Biochemist: The target is a DUF1801 domain-containing protein from Bacteroidales.

Target sequence: MEKFDINKEMAKFKGLNIIEKCSALDDLLDDLEDAQEQIICAKDEISEEYANVFKKKFHEEIASFIAETFDGKIPYVEKYGYKIMYDNMPIYITLFCTYGEWSICLFVKSGSTKHLIKLAGVLGVNITGNGASLNLVVTEKDLLSKVKQILLLSDSYEK

Starting minibinder: MKVPEKMVRDQFEELKMSDERINEGIELVRELAEKVEEETKGKSPYEKHRIFKKQLMNLFISYLQKVIDEDN

Structure prediction before any mutation:
């Protein structure tokens, strides 16, 4: 792909008056912005397709881990995700992927912040601005091990 | 900017949310897209998308927190 060159583009405007040149430059700006938008959309589409495939495999692997380690006793709860009990408080574990960035989000009911503070310390992260969740940005490579680490914090885990 | 309706739907279907909750989430994302577009007038599509991406994750967290609190 040839590198963009404004002088080469201006040469295409030879014979245009000043008003027409400004208009042509405005059109060029519009074209470049359209091209940028198309590239962004293409990247987003590829990332979403990949994320959906990865999520299916990921959930199968976590289900196997839960079956082996917890005798299947960690549920996947509709609307919330994986539920563990941590120091007698329910914590919901939700996986998000937004435009190729993975996050593990841990939620508690609003008002149960003391247990979340303890968990934040164990995991080495800060509580979110709303005070009732943790957001762990994780690379795809580390995602499975990090979710397993979190599940092992469950009160149900026997050492 | 393009609203990622499929991504939002896929995310909440993974959580087995009802169609009503999914449509609510999509509407919130549409509102966010309008807000970000207005706040980022004059910025490139790349800069708008980067800003939107950050705010979208915060929206997902806030919306899921709302669902958890309403059900419990």
């Amino acid at each position: 792909m040839e590198k963009f060159d404004i002088n080469k583009e201006m040469a295409k405007f030879k014979g245009l008056n000043i008003i027409e040149k400004c208009s042509a430059l405005d059109d060029l700006l519009d074209d470049l912005e359209d091209a940028q938008e198309q590239i962004i959309c293409a990247k987003d589409e590829i990332s979403e397709e990949y994320a959906n495939v990865f999520k299916k495999k990921f959930h199968e692997e976590i289900a196997s881990f839960i079956a082996e380690t917890f005798d299947g006793k960690i549920p996947y709860v509709e609307k919330y995700g994986y539920k563990i009990m941590y120091d007698n408080m329910p914590i919901y574990i939700t996986l998000f992927c937004t435009y190729g960035e993975w996050s593990i989000c841990l939620f508690v009911k609003s008002g149960s912040t003391k247990h979340l503070i303890k968990l934040a310390g164990v995991l080495g992260v800060n509580i979110t601005g709303n005070g009732a969740s943790l957001n762990l940005v994780v690379t795809e490579k580390d995602l499975l091990s990090k979710v397993k680490q979190i599940l092992l914090l469950s009160d149900s885990y026997e050492k | 900017m393009k609203v990622p309706e499929k991504m939002v739907r896929d995310q909440f279907e993974e959580l087995k949310m009802s169609d009503e909750r999914i449509n609510e989430g999509i509407e919130l994302v549409r509102e966010l897209a309008e807000k970000v577009e207005e706040e980022t007038k004059g910025k490139s599509p790349y800069e708008k998308h980067r800003i939107f991406k950050k705010q979208l994750m915060n929206l997902f967290i806030s919306y899921l927190q709302k669902v958890i609190d309403e059900d419990n």

Structural biologist: Every structure here, and every gain, loss or lack of change, is a computational estimate rather than a measurement.

Biochemist: What do the binder substitutions Met7Tyr and Asp69Tyr do?

Structural biologist: They are predicted to destabilize the complex greatly. Met7, in helix 1, originally lies against target Glu48 and Tyr99, while Asp69, in helix 3, hydrogen-bonds to target Ser110. The mutant has no reliable placement, so its contacts are unknown.

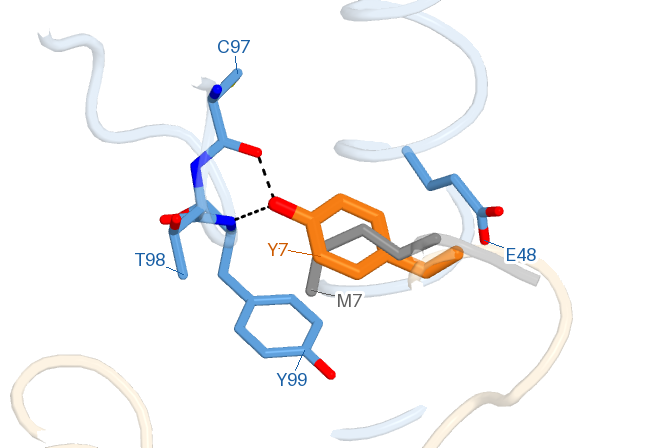
Met7Tyr near target Glu48 and Tyr99, with the old side chain gray, the new one orange and target residues blue. Only one of the repeated predictions is pictured each time, with dashes for its possible hydrogen bonds; some don't hold up in repeat predictions, and the text doesn't count them.

Biochemist: And Pro4Asp with Asp69Ser?

Structural biologist: Strong destabilization is predicted, again without a trustworthy pose. The binder gives up a loop proline that rests on target Tyr99, and serine may be too short to replace Asp69's hydrogen bonds.

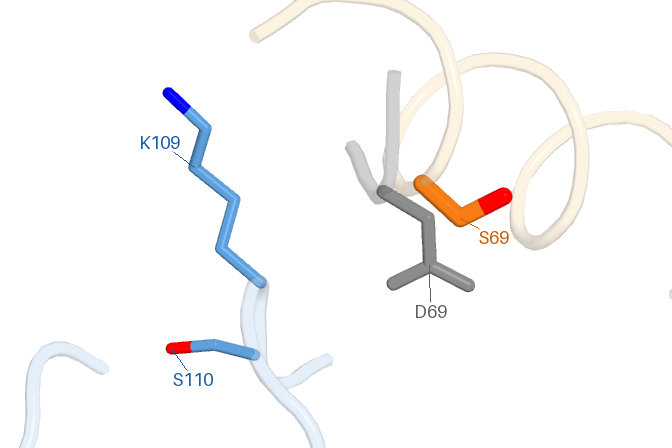
Asp69Ser beside target Lys109 and Ser110.

Biochemist: What about Gln11Thr and Leu56Phe?

Structural biologist: The pair is predicted to destabilize the complex severely. Gln11, in helix 1, hydrogen-bonds to target Lys55 and the Leu95 backbone; threonine merely grazes target Phe96, probably lacking the reach. Phe56 keeps leucine's contact with target Tyr99 and adds Thr98, but binder Phe60 loses Thr98.

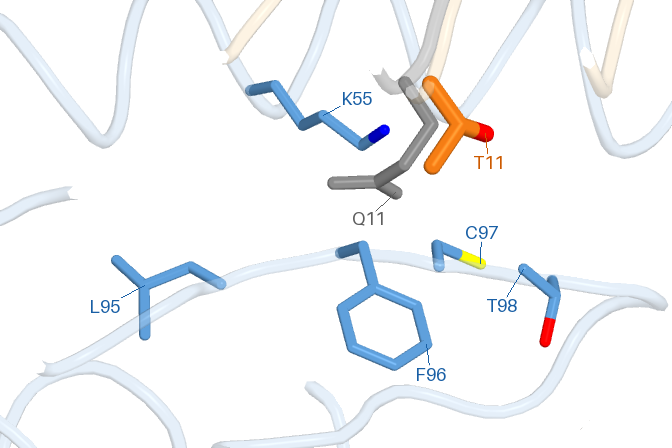
Gln11Thr with target Lys55, Leu95 and Phe96.

Biochemist: How does Pro45Ala fare alongside Asp69Ser?

Structural biologist: The predicted destabilization is large. Pro45, at the start of helix 3, normally meets target Glu33 and Gln36, and alanine offers less surface and rigidity. The mutant's pose is too uncertain to inspect.

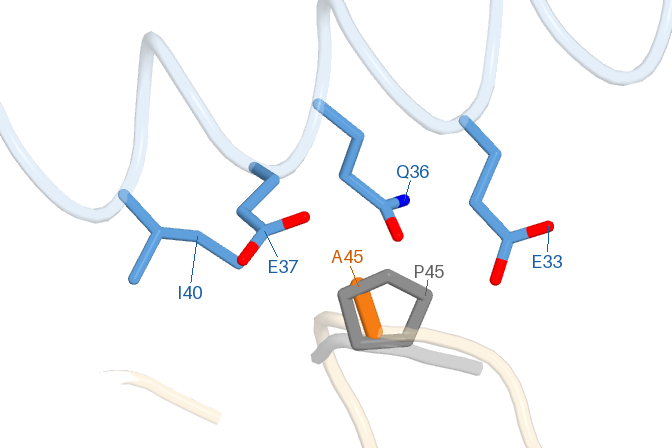
Pro45Ala near target Glu33 and Gln36.

Biochemist: And Pro45His with Asp69Gln?

Structural biologist: These too are predicted to destabilize the complex heavily, leaving no dependable pose. Every mutant so far that replaces Asp69 behaves this way, so its bonds to target Ser110 may matter in the starting design, though another substitution is always present.

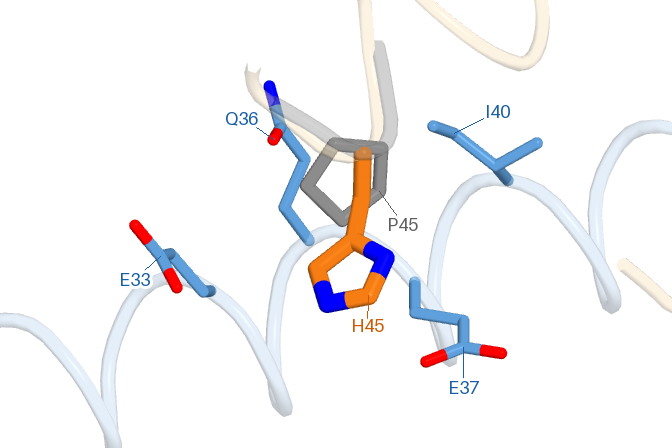
Pro45His near target Glu33 and Gln36.

Biochemist: What happens with Met17Phe and Leu64Arg?

Structural biologist: They are predicted to stabilize the complex greatly, and this mutant becomes the incumbent. In the binder's loop, Phe17 lies against target Lys79 as methionine did. In helix 3, Arg64 keeps leucine's contacts with target Thr94 and Phe96, leaves Phe107 and hydrogen-bonds to Thr94. Arginine's greasy stem and polar tip plausibly suit this mixed surface, though the credit belongs to the pair. Binder Gln11 and Met57 also reach target Cys97.

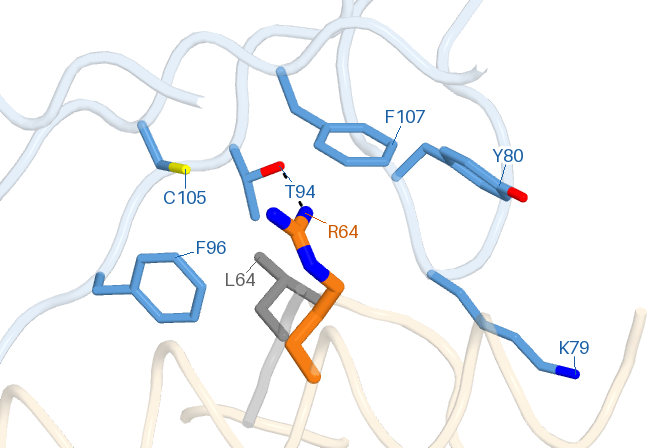
Leu64Arg with target Thr94, Phe96 and Phe107.

Biochemist: Suppose the incumbent takes Glu14Leu and Arg64Leu.

Structural biologist: Marked destabilization is predicted. Leu14, in helix 1, retains glutamate's contacts with target Lys55 and Tyr76 but lacks its charge. Leu64 regains target Phe107 yet cannot hydrogen-bond to Thr94, and the new Cys97 contacts disappear.

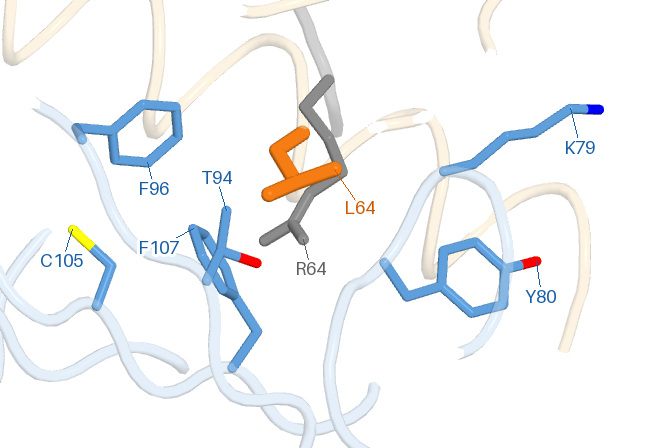
Arg64Leu with target Thr94, Phe96 and Phe107.

Biochemist: What of Ser18Thr and Lys43Tyr?

Structural biologist: They are predicted to stabilize the complex clearly, and both are carried forward. Neither loop position touches the target steadily, before or after, so direct contacts don't explain it. Elsewhere, binder Lys53 gains a salt bridge to target Asp44, and binder Met7 meets target Glu48 again.

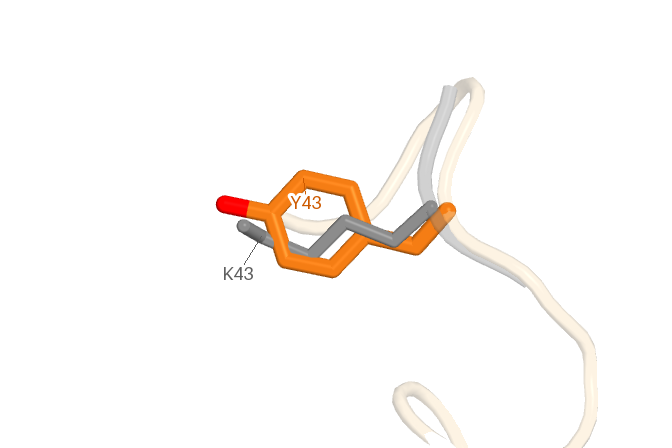
Lys43Tyr, with no target residue close enough to draw.

Biochemist: Next, Lys16Gly and Arg64Leu?

Structural biologist: Relative to the new incumbent, the complex is predicted to be greatly destabilized. Glycine removes the loop's contact with target Glu78. Arg64 by now hydrogen-bonds to both target Thr94 and the Lys79 backbone, and leucine can do neither.

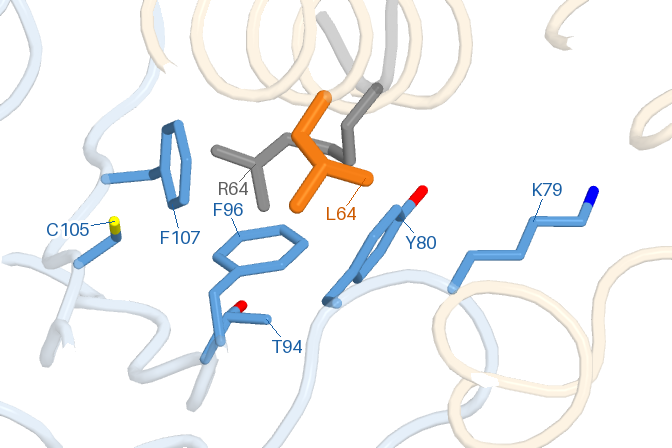
Arg64Leu with target Lys79, Thr94 and Phe96.

Biochemist: And Lys53Leu with Arg64Glu?

Structural biologist: The prediction is severe destabilization, with no credible pose. Leucine cannot form Lys53's salt bridge to target Asp44, and glutamate cannot donate hydrogen bonds as Arg64 does. Either loss could contribute.

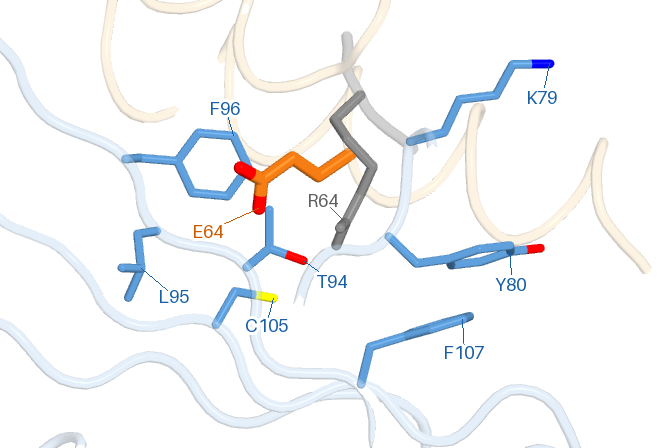
Arg64Glu, laid onto the earlier design's pose, near target Lys79, Thr94 and Phe96.

Biochemist: What if Lys16Gly comes with Arg64Pro?

Structural biologist: That is predicted to destabilize the complex sharply. Gly16 only brushes target Glu78 and Lys79. Pro64 touches target Phe107 but abandons arginine's partners, and a proline may also distort helix 3.

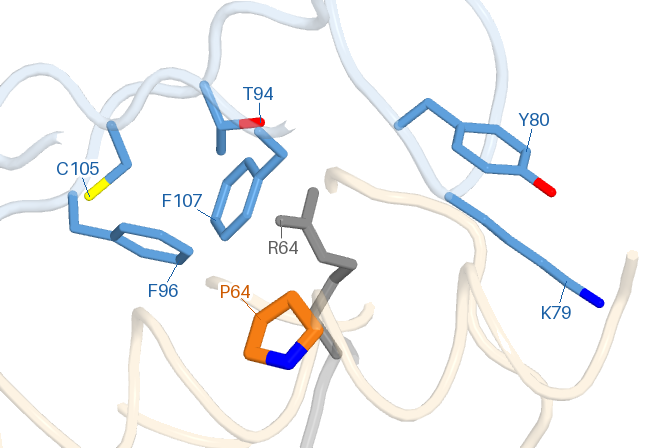
Arg64Pro with target Lys79, Thr94 and Phe107.

Biochemist: How about Arg64Leu with Ile68Thr?

Structural biologist: A large destabilization is predicted. Leu64 sits against target Phe96 and Phe107 without arginine's hydrogen bonds. One helical turn along, Ile68 covers target Lys79 and Tyr80, whereas the smaller, more polar threonine meets Lys109 instead. Both changes thus loosen the modelled hold on the target's Lys79 loop.

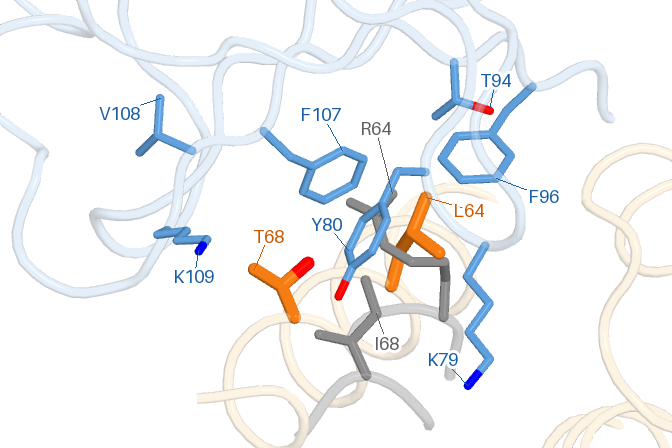
Arg64Leu and Ile68Thr with target Lys79, Tyr80, Phe96 and Lys109.

Biochemist: And Lys6Gln with Phe17Tyr?

Structural biologist: They are predicted to destabilize the complex substantially. Position 6, in helix 1, loses only a faint touch on target Asn52, while Tyr17 stays against target Lys79 and adds a hydrogen bond to its backbone. Those contacts don't explain the drop, although farther away binder Lys53 loses its salt bridge and Met57 loses some packing.

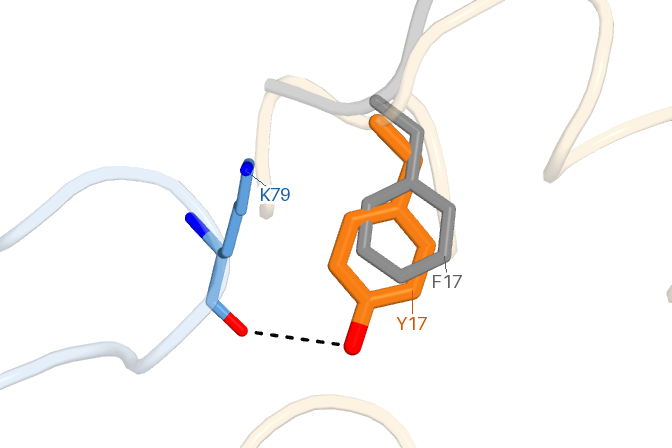
Phe17Tyr beside target Lys79.

Biochemist: What do Gln11Asn and Phe17Met do?

Structural biologist: The pair is predicted to destabilize the complex strongly. Gln11 hydrogen-bonds to the backbone of target Leu95 and Cys97, but the shorter asparagine keeps only the Cys97 bond. As with threonine, reach seems to matter. Met17 scarcely meets target Lys79, where phenylalanine offers a broad, flat face.

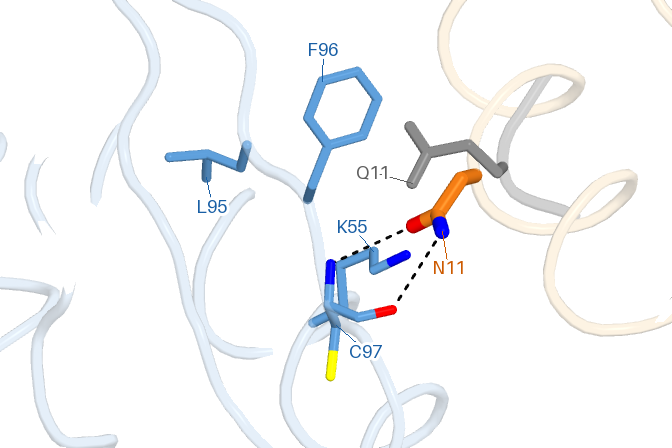
Gln11Asn with target Leu95, Phe96 and Cys97.

Biochemist: What about Met57Arg and Phe60Met, both in helix 3?

Structural biologist: Major destabilization is predicted. Met57 nestles among target Phe96, Cys97, Thr98, Trp102 and Ser103, and arginine trades all that for a salt bridge to Glu101. Met60 keeps phenylalanine's contact with target Phe96 but loses Thr98. Close packing across these strands appears worth more than the added ion pair.

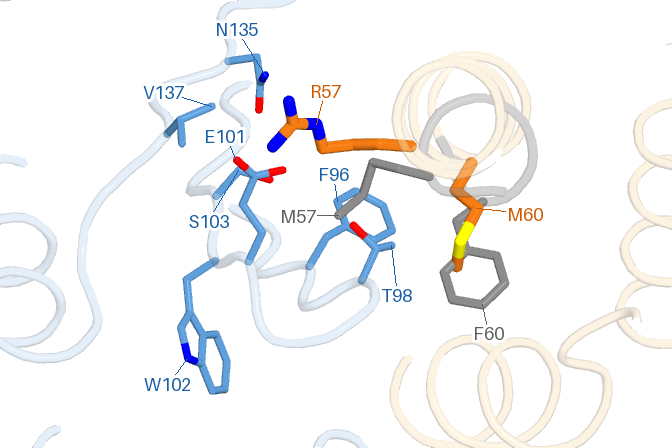
Met57Arg and Phe60Met with target Phe96, Thr98, Glu101 and Trp102.

Biochemist: And Ser44Glu with Met57His?

Structural biologist: These are predicted to destabilize the complex greatly. Loop position 44 just skims target Gln36 either way. His57 hydrogen-bonds to target Thr98 and Ser103 but loses Cys97 and Trp102, and binder Arg64 loses its bond to the target's Lys79 backbone. Flexible, nonpolar methionine probably fits here better than either polar replacement.

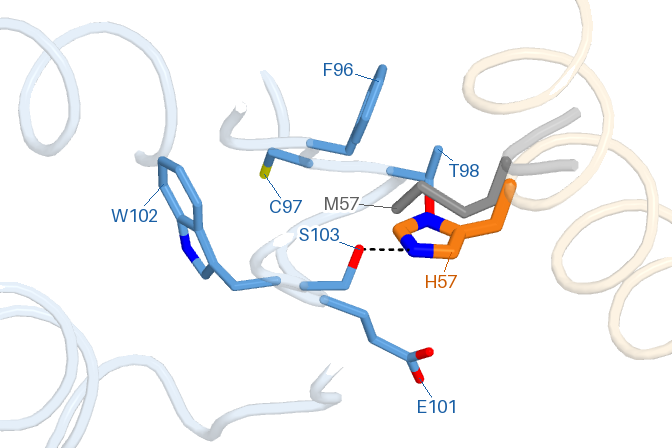
Met57His with target Phe96, Thr98, Trp102 and Ser103.

Biochemist: Which design comes out best overall?

Structural biologist: The incumbent, carrying Met17Phe, Ser18Thr, Lys43Tyr and Leu64Arg. It is predicted to form a far more stable complex than the starting design, with a confidently modelled interface.

Final sequence: MKVPEKMVRDQFEELKFTDERINEGIELVRELAEKVEEETKGYSPYEKHRIFKKQLMNLFISYRQKVIDEDN

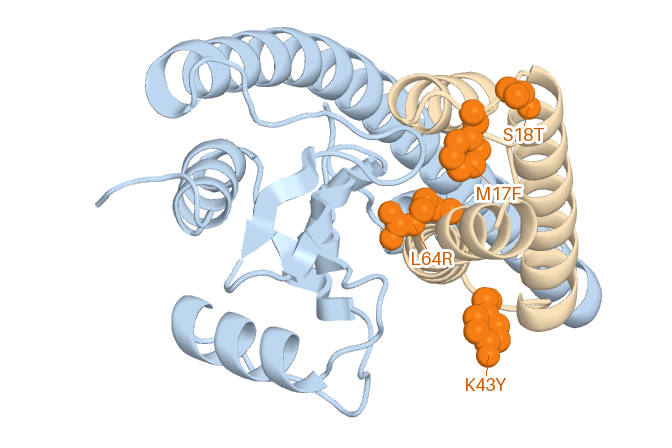
The whole final complex, with the target pale blue, the binder pale orange and side chains that differ from the start as orange spheres.

Biochemist: So what does this target want from a binder?

Structural biologist: The predictions favor nonpolar packing against the target's strands around Phe96 and Thr98, supplied by binder Met57 and Phe60. Beside that, they favor long hydrogen-bond donors: binder Gln11 for the target's Leu95 and Cys97 backbone, and binder Arg64 for target Thr94 and the Lys79 backbone. Binder Phe17 and Ile68 provide hydrophobic cover for target Lys79, while binder Lys16 lies against target Glu78 and binder Lys53 pairs with target Asp44.

They disfavor shortening binder residue 11, making 57 or 68 polar, and putting leucine, glutamate or proline at 64. Replacing Asp69 fares poorly in the starting design, although it makes no steady contact in the final one. Since the substitutions all come in pairs, each single-position preference remains an inference.